# Mutating a minibinder against the methyltransferase RsmD

The target was RsmD, a 16S rRNA (guanine(966)-N(2))-methyltransferase from an unclassified member of the Rickettsiales. The binding site centred on a strand, with a neighbouring helix and loops, where hydrophobic side chains lay among many lysines.

Target sequence: MRIISGSLKGRKLFVPKDNKIRPTSDRSKEMIFNTLTTIFTYENITFEDINVLDGCCGTGALGIESLSRGARKTIFADISLSSIKLAKRNCQLLSLHKKSSFLKIDLTSVKNKKFNINLFFLDPPYNLNIYSKILTEIVTKSWISNGAIGVIEIQKNQQIENLDYIEIIKKKKVRNSVFYFIKIRNLFATK

Starting binder, 63 residues: MSKEEIEAYSEALKDLHLVPDEEEIKEIVKGGFKNLRKYLEEKGYDEEDFKAAVKKIKKARRR

All structures and effects on binding described here were computed, not measured.

In the starting model, the loop after the binder's first helix ran along the target strand, with binder His17 and Val19 making backbone hydrogen bonds to target Lys104 and Phe102. Binder Tyr45 rested against target Lys113 and Phe115, while binder Glu24 and Asp49 formed salt bridges with target Lys88 and Lys113, respectively. Each trial mutated the running best, initially this starting binder.

## Trial 1: E24K/Y45L

E24K reversed the charge of binder Glu24, the partner of target Lys88 in the second helix. Y45L replaced the loop tyrosine that lay against target Lys113 and Phe115. The variant's predicted affinity was far lower than that of the running best, and it was discarded.

The binder could no longer be placed reliably on the target. Putting a lysine opposite a lysine plausibly turned attraction into repulsion, but this trial alone could not separate the two mutations.

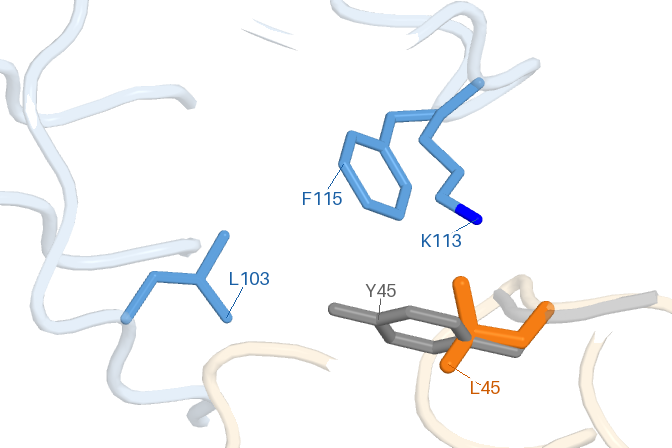
Y45L overlaid on the earlier design's pose, with the old side chain in gray, the new one in orange, and target Leu103, Lys113 and Phe115 in blue. Only one of the repeated predictions is pictured each time, with dashes for its possible hydrogen bonds; the description keeps to bonds found in a majority of the models.

## Trial 2: L16F/V19A

L16F enlarged binder Leu16, a first-helix residue that grazed target Leu103. V19A shortened loop residue Val19, which sat against target Ile84 and hydrogen-bonded through its backbone to Lys88 and Phe102. The variant's computed affinity appeared far below that of the running best.

No dependable binding geometry emerged, and neither mutation was kept. Alanine lacks valine's branching methyl groups and may have left the loop poorly seated, although the bulky phenylalanine could also have interfered.

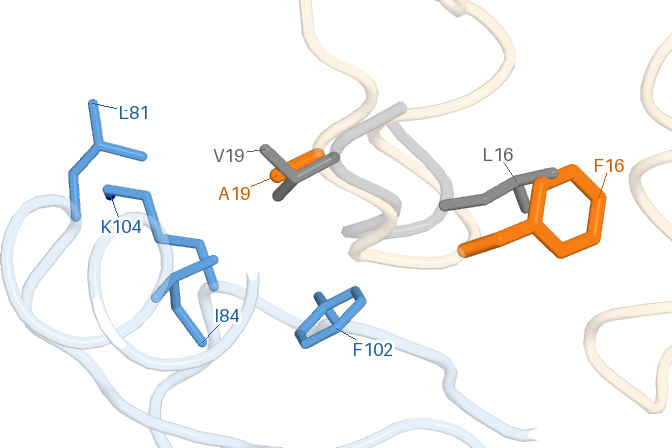
V19A and L16F, shown with target Leu81, Ile84, Phe102 and Lys104.

## Trial 3: D21T

D21T put a neutral, branched threonine in place of binder Asp21, a loop residue that leaned on target Lys88 and hydrogen-bonded to Gln92. Predicted binding after D21T was far better than that of the running best, and the mutation was carried forward.

Thr21 stayed against target Lys88, but the bond to Gln92 disappeared, as did the backbone bond from binder Val19 to Lys88. These contacts did not explain the gain. Threonine may have favored a loop shape that suited this particular sequence.

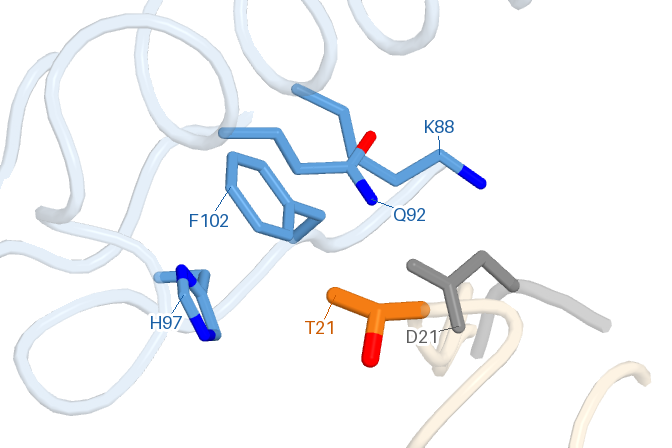
D21T, shown with target Lys88, Gln92, His97 and Phe102.

## Trial 4: P20V/E24R

P20V replaced binder Pro20, whose loop backbone hydrogen-bonded to target Lys88. E24R put a positive charge at binder Glu24, which in this running best only brushed target His97. Once both were made, the modelled interaction was severely undermined, and the pair was dropped.

The complex was too uncertain for new contacts to be read. As in the first trial, position 24 had become positive near a lysine-rich surface. Repulsion was therefore a reasonable suspect, though again a second mutation was present.

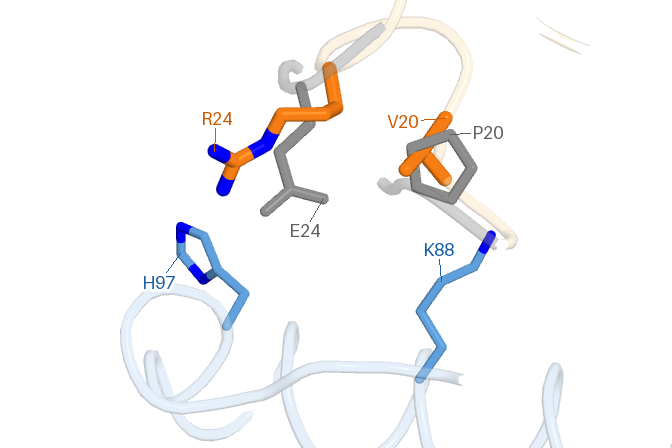
P20V and E24R overlaid on the earlier design's pose, with target Lys88 and His97.

## Trial 5: L16E/P20V

L16E introduced an acid at binder Leu16, which by now had no persistent target contact. P20V again replaced the proline whose backbone bonded to target Lys88. With both in place, the binder was predicted to outperform the running best, and D21T/L16E/P20V became the new running best.

Glu16 formed a salt bridge with target Lys113, while Val20 only skimmed Lys88. Nearby, the backbone of binder Asp15 gained a hydrogen bond to target Lys111. Binder Val19 reached target Leu81 and recovered its backbone bond to Lys88, although binder Thr21 lost its packing against that lysine.

The new charge pair was an attractive explanation, but removing proline's ring may also have let the loop settle differently. Neither mutation could be credited alone. The result did show that Val20 could be accommodated, pointing further toward E24R as the problem in the previous trial.

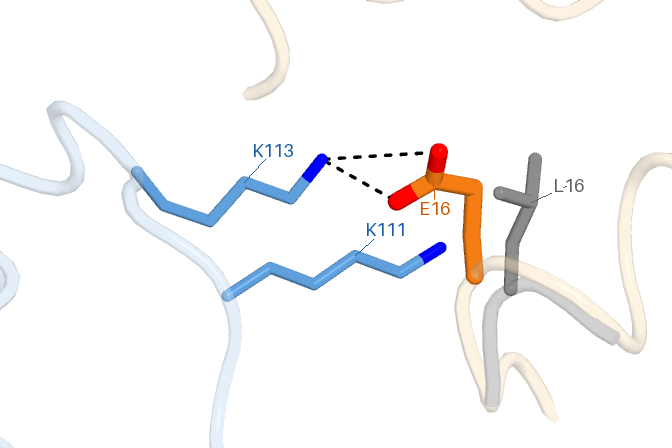
L16E, shown with target Lys111 and Lys113.

## Trial 6: D15Q/V20D

D15Q neutralized binder Asp15, the first-helix residue whose backbone bonded to target Lys111. V20D added a charge at loop residue Val20, which lightly touched target Lys88. Set against the running best, the variant was far inferior in predicted binding and was rejected.

It had no reliable position on the target. Aspartate may have altered the loop's preferred shape, or the charge at position 15 may have mattered. In either case, moving an acid nearer to a particular lysine did not guarantee a benefit.

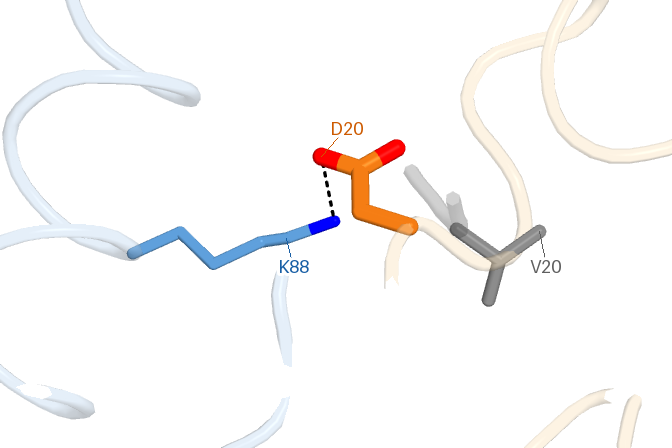
V20D, shown with target Lys88.

## Trial 7: T21D

T21D restored the original aspartate at binder Thr21, now only in glancing contact with target Lys88. Predicted affinity was similar to that of the running best, so threonine stayed.

Asp21 made only marginal contact with target Lys88 and Gln92. The choice that had mattered greatly in the third trial made little difference here, perhaps because L16E/P20V had reseated the loop. A mutation's value can depend on its neighbours.

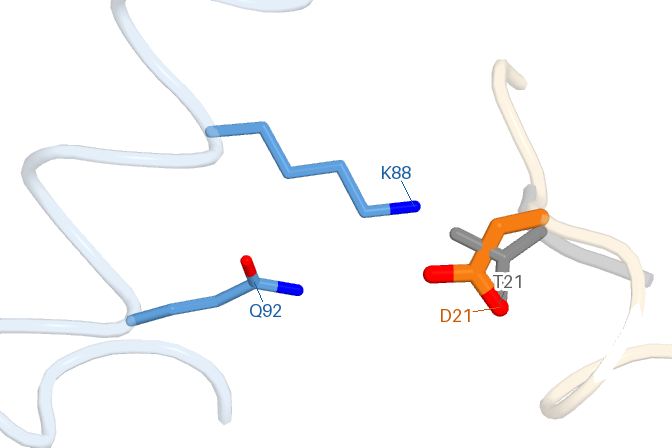
T21D, shown with target Lys88 and Gln92.

## Trial 8: I25V

I25V trimmed binder Ile25, a second-helix residue with no lasting target contact. The variant's computed affinity seemed about the same as that of the running best, and it was not adopted.

Val25 also stayed clear of the target. Exchanging similar branched hydrophobic residues probably left the helix and interface much as they were.

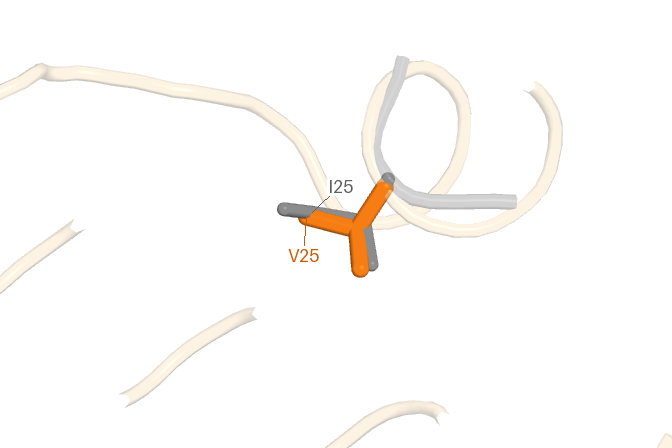
I25V, with no target residue close enough to be drawn.

## Trial 9: K56D

K56D reversed the charge of binder Lys56, which sat in the fourth helix near the likewise positive target Lys111. Expected binding after K56D was on par with that of the running best, and lysine was retained.

Asp56 removed the like-charge pairing but found no stable partner. Flexible lysines can be screened by water, so the original repulsion may have cost little.

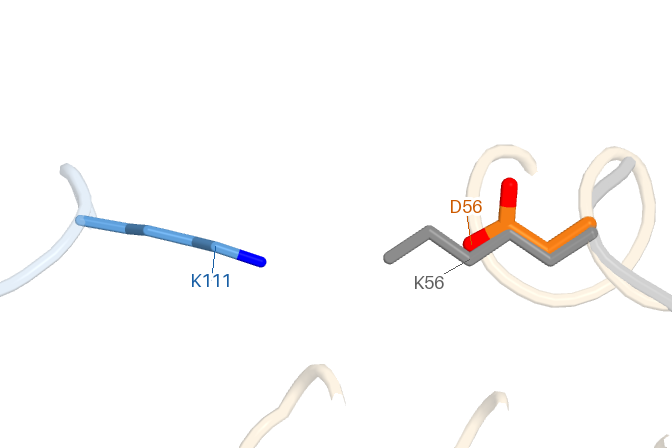
K56D, shown with target Lys111.

## Trial 10: K38E

K38E reversed the charge of binder Lys38, a third-helix residue that did not consistently touch the target. Once it was made, the predicted interaction remained much as in the running best, which stood unchanged.

Glu38 did not engage the target either. Simply making the binder more negative was apparently insufficient, even against a positive site.

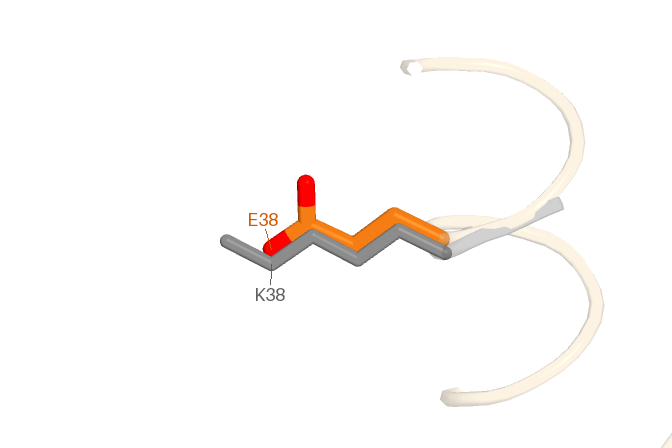
K38E, with no target residue near enough to be shown.

## Trial 11: T21D/I25V

This pair changed binder Thr21, which grazed target Lys88, together with Ile25, which lay outside the interface. With both in place, the binder roughly matched the running best in predicted affinity, and neither was kept.

Asp21 brushed target Lys88 and Gln92, and Val25 remained unengaged. Two individually neutral mutations showed no sign of cooperating.

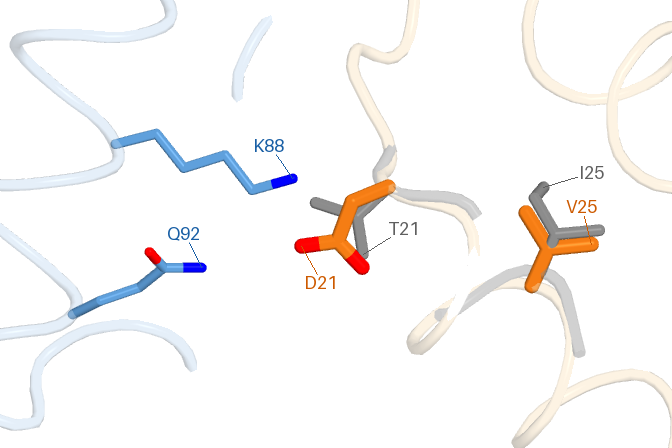
T21D and I25V, shown with target Lys88 and Gln92.

## Trial 12: Y45L

Y45L, now alone, removed the aromatic ring of binder Tyr45 from its place against target Lys113 and Phe115. Compared with the running best, the variant's modelled binding was essentially indistinguishable, so tyrosine stayed.

Leu45 covered the same target residues, and binder His17 regained packing against target Leu103 that it had made in the starting model. A sizeable nonpolar side chain thus seemed sufficient at position 45. This also implicated E24K in the first trial's loss, although the surrounding sequence had since changed.

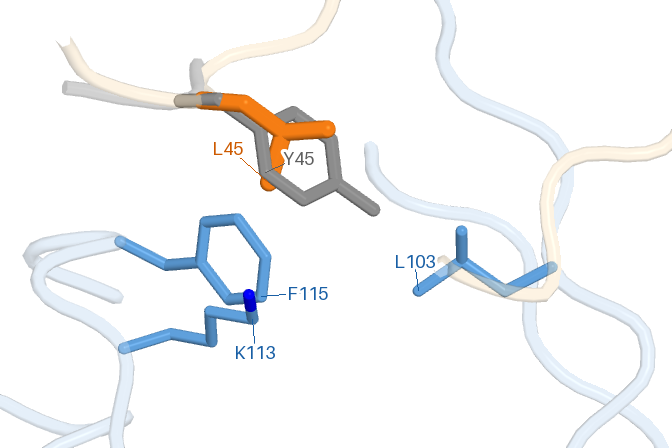
Y45L, shown with target Leu103, Lys113 and Phe115.

## Trial 13: H17L/Y45F

H17L replaced binder His17, a loop residue that lay against target Ile105 and bonded to the backbone of Lys104 through both its backbone and its side chain. Y45F removed the hydroxyl from binder Tyr45, beside target Lys113 and Phe115. Predicted affinity was lower than that of the running best, and the variant was set aside.

Phe45 kept the tyrosine's contacts. Leu17 kept the packing and backbone pairing but could not supply histidine's side-chain hydrogen bond. Since position 45 had tolerated leucine, that missing bond was the likelier cause, though H17L was not tested alone.

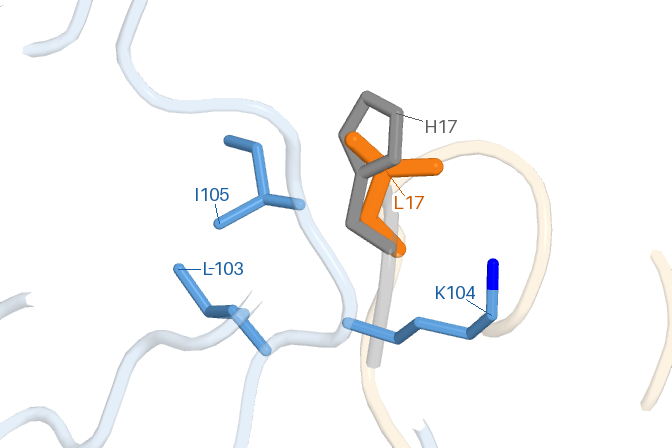
H17L, shown with target Leu103, Lys104 and Ile105.

## Trial 14: D15E

D15E lengthened binder Asp15, whose backbone hydrogen-bonded to target Lys111. The variant's computed affinity appeared level with that of the running best, and aspartate remained.

Glu15 formed a salt bridge with target Lys111 in place of the backbone bond. One polar interaction had probably been traded for another of similar worth.

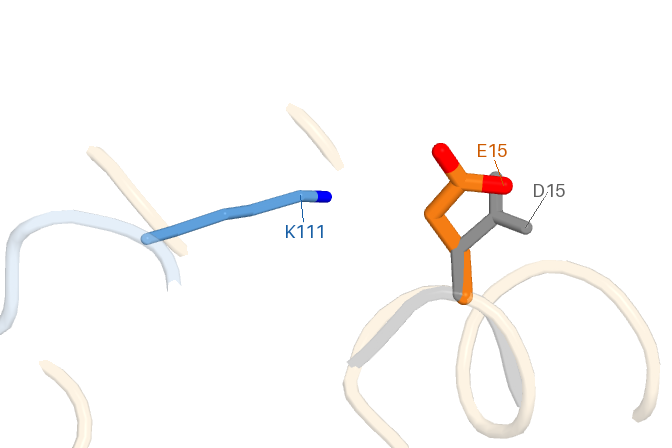
D15E, shown with target Lys111.

## Trial 15: R62K

R62K changed binder Arg62, near the end of the fourth helix and without a regular target partner. Predicted binding afterward was comparable to that of the running best, which was retained.

Lys62 found no partner either. Conserving the charge at a position outside the interface presumably disturbed little.

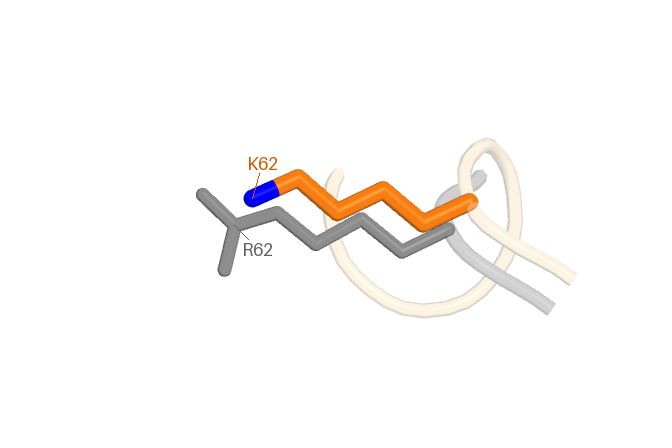
R62K, with no target residue close enough to appear.

## Trial 16: E24D

E24D shortened binder Glu24, which in the running best again formed a salt bridge with target Lys88. Once it was made, the modelled interaction was weakened, so glutamate stayed.

Asp24 still paired with target Lys88, so the contacts alone did not explain the loss. The shorter side chain may have reached the lysine only with poorer geometry.

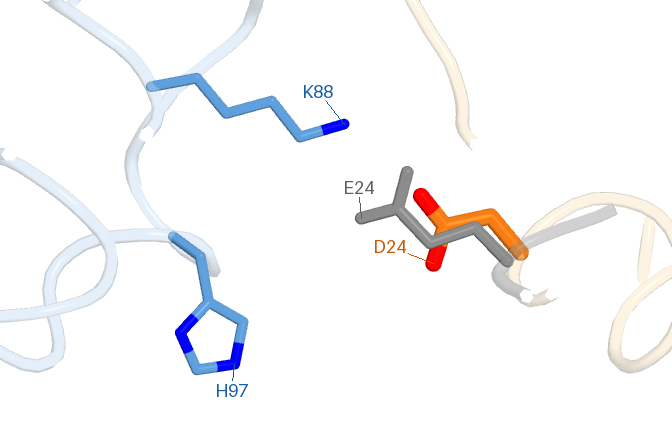
E24D, shown with target Lys88 and His97.

## Trial 17: E16F

E16F put an aromatic ring in place of binder Glu16, the salt-bridge partner of target Lys113. With it in place, the binder was predicted to underperform the running best by a wide margin, and the mutation was rejected.

Phe16 only grazed target Leu103 and Lys113. The salt bridge was gone, along with the backbone bond from binder Asp15 to target Lys111. Neither leucine nor phenylalanine had found substantial packing here, suggesting that this position was better suited to an acid.

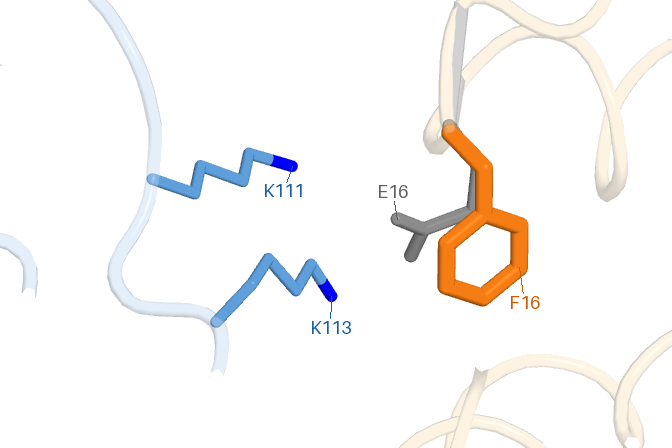
E16F, shown with target Lys111 and Lys113.

## The final design: L16E/P20V/D21T

The best design overall came from the fifth trial and carried L16E/P20V/D21T. Its predicted binding was far better than that of the starting binder, and its interface was modelled with confidence.

Final sequence: MSKEEIEAYSEALKDEHLVVTEEEIKEIVKGGFKNLRKYLEEKGYDEEDFKAAVKKIKKARRR

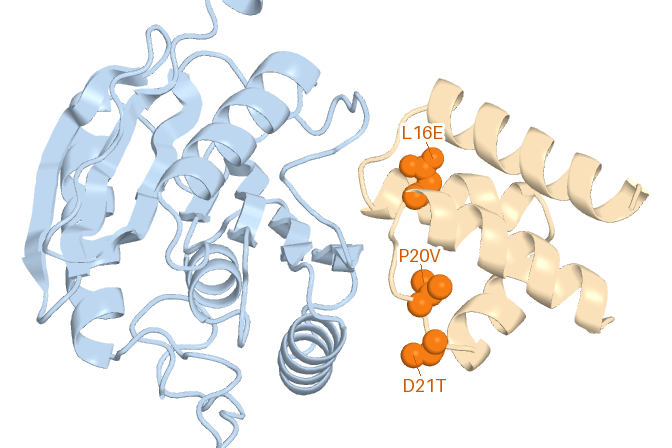
The whole final complex, with the target in pale blue, the binder in pale orange, and the side chains that differ from the start as orange spheres.

## What this target wants from a binder

The predictions favored a binder loop paired with the target strand at Phe102 and Lys104. Within that loop, His17 supplied a side-chain hydrogen bond, hydrophobic Leu18 covered target Leu103, and branched Val19 nestled among target Leu81, Ile84, Phe102 and Lys104. Val20 and Thr21 suited the loop despite little direct contact, although threonine's advantage depended on the surrounding sequence.

Around the loop, the predictions favored well-placed acids: binder Glu16 facing target Lys113, and glutamate rather than aspartate at position 24 facing target Lys88. Either acid served at binder position 15, and either tyrosine or leucine at position 45 covered target Lys113 and Phe115. Binder Asp49 also paired with target Lys113, and binder residues 41 to 43 hydrogen-bonded to target Lys73, His97, Ser100 and Ser101, but these positions, like Leu18, were never varied.

The predictions argued directly against phenylalanine at binder position 16 and a shorter acid at 24. Less certainly, because the mutations came in pairs, they disfavored a positive charge at 24, alanine at 19, leucine at 17, and D15Q/V20D. The changes tried at positions 25, 38, 56 and 62, none of which created a target contact, brought no predicted gain.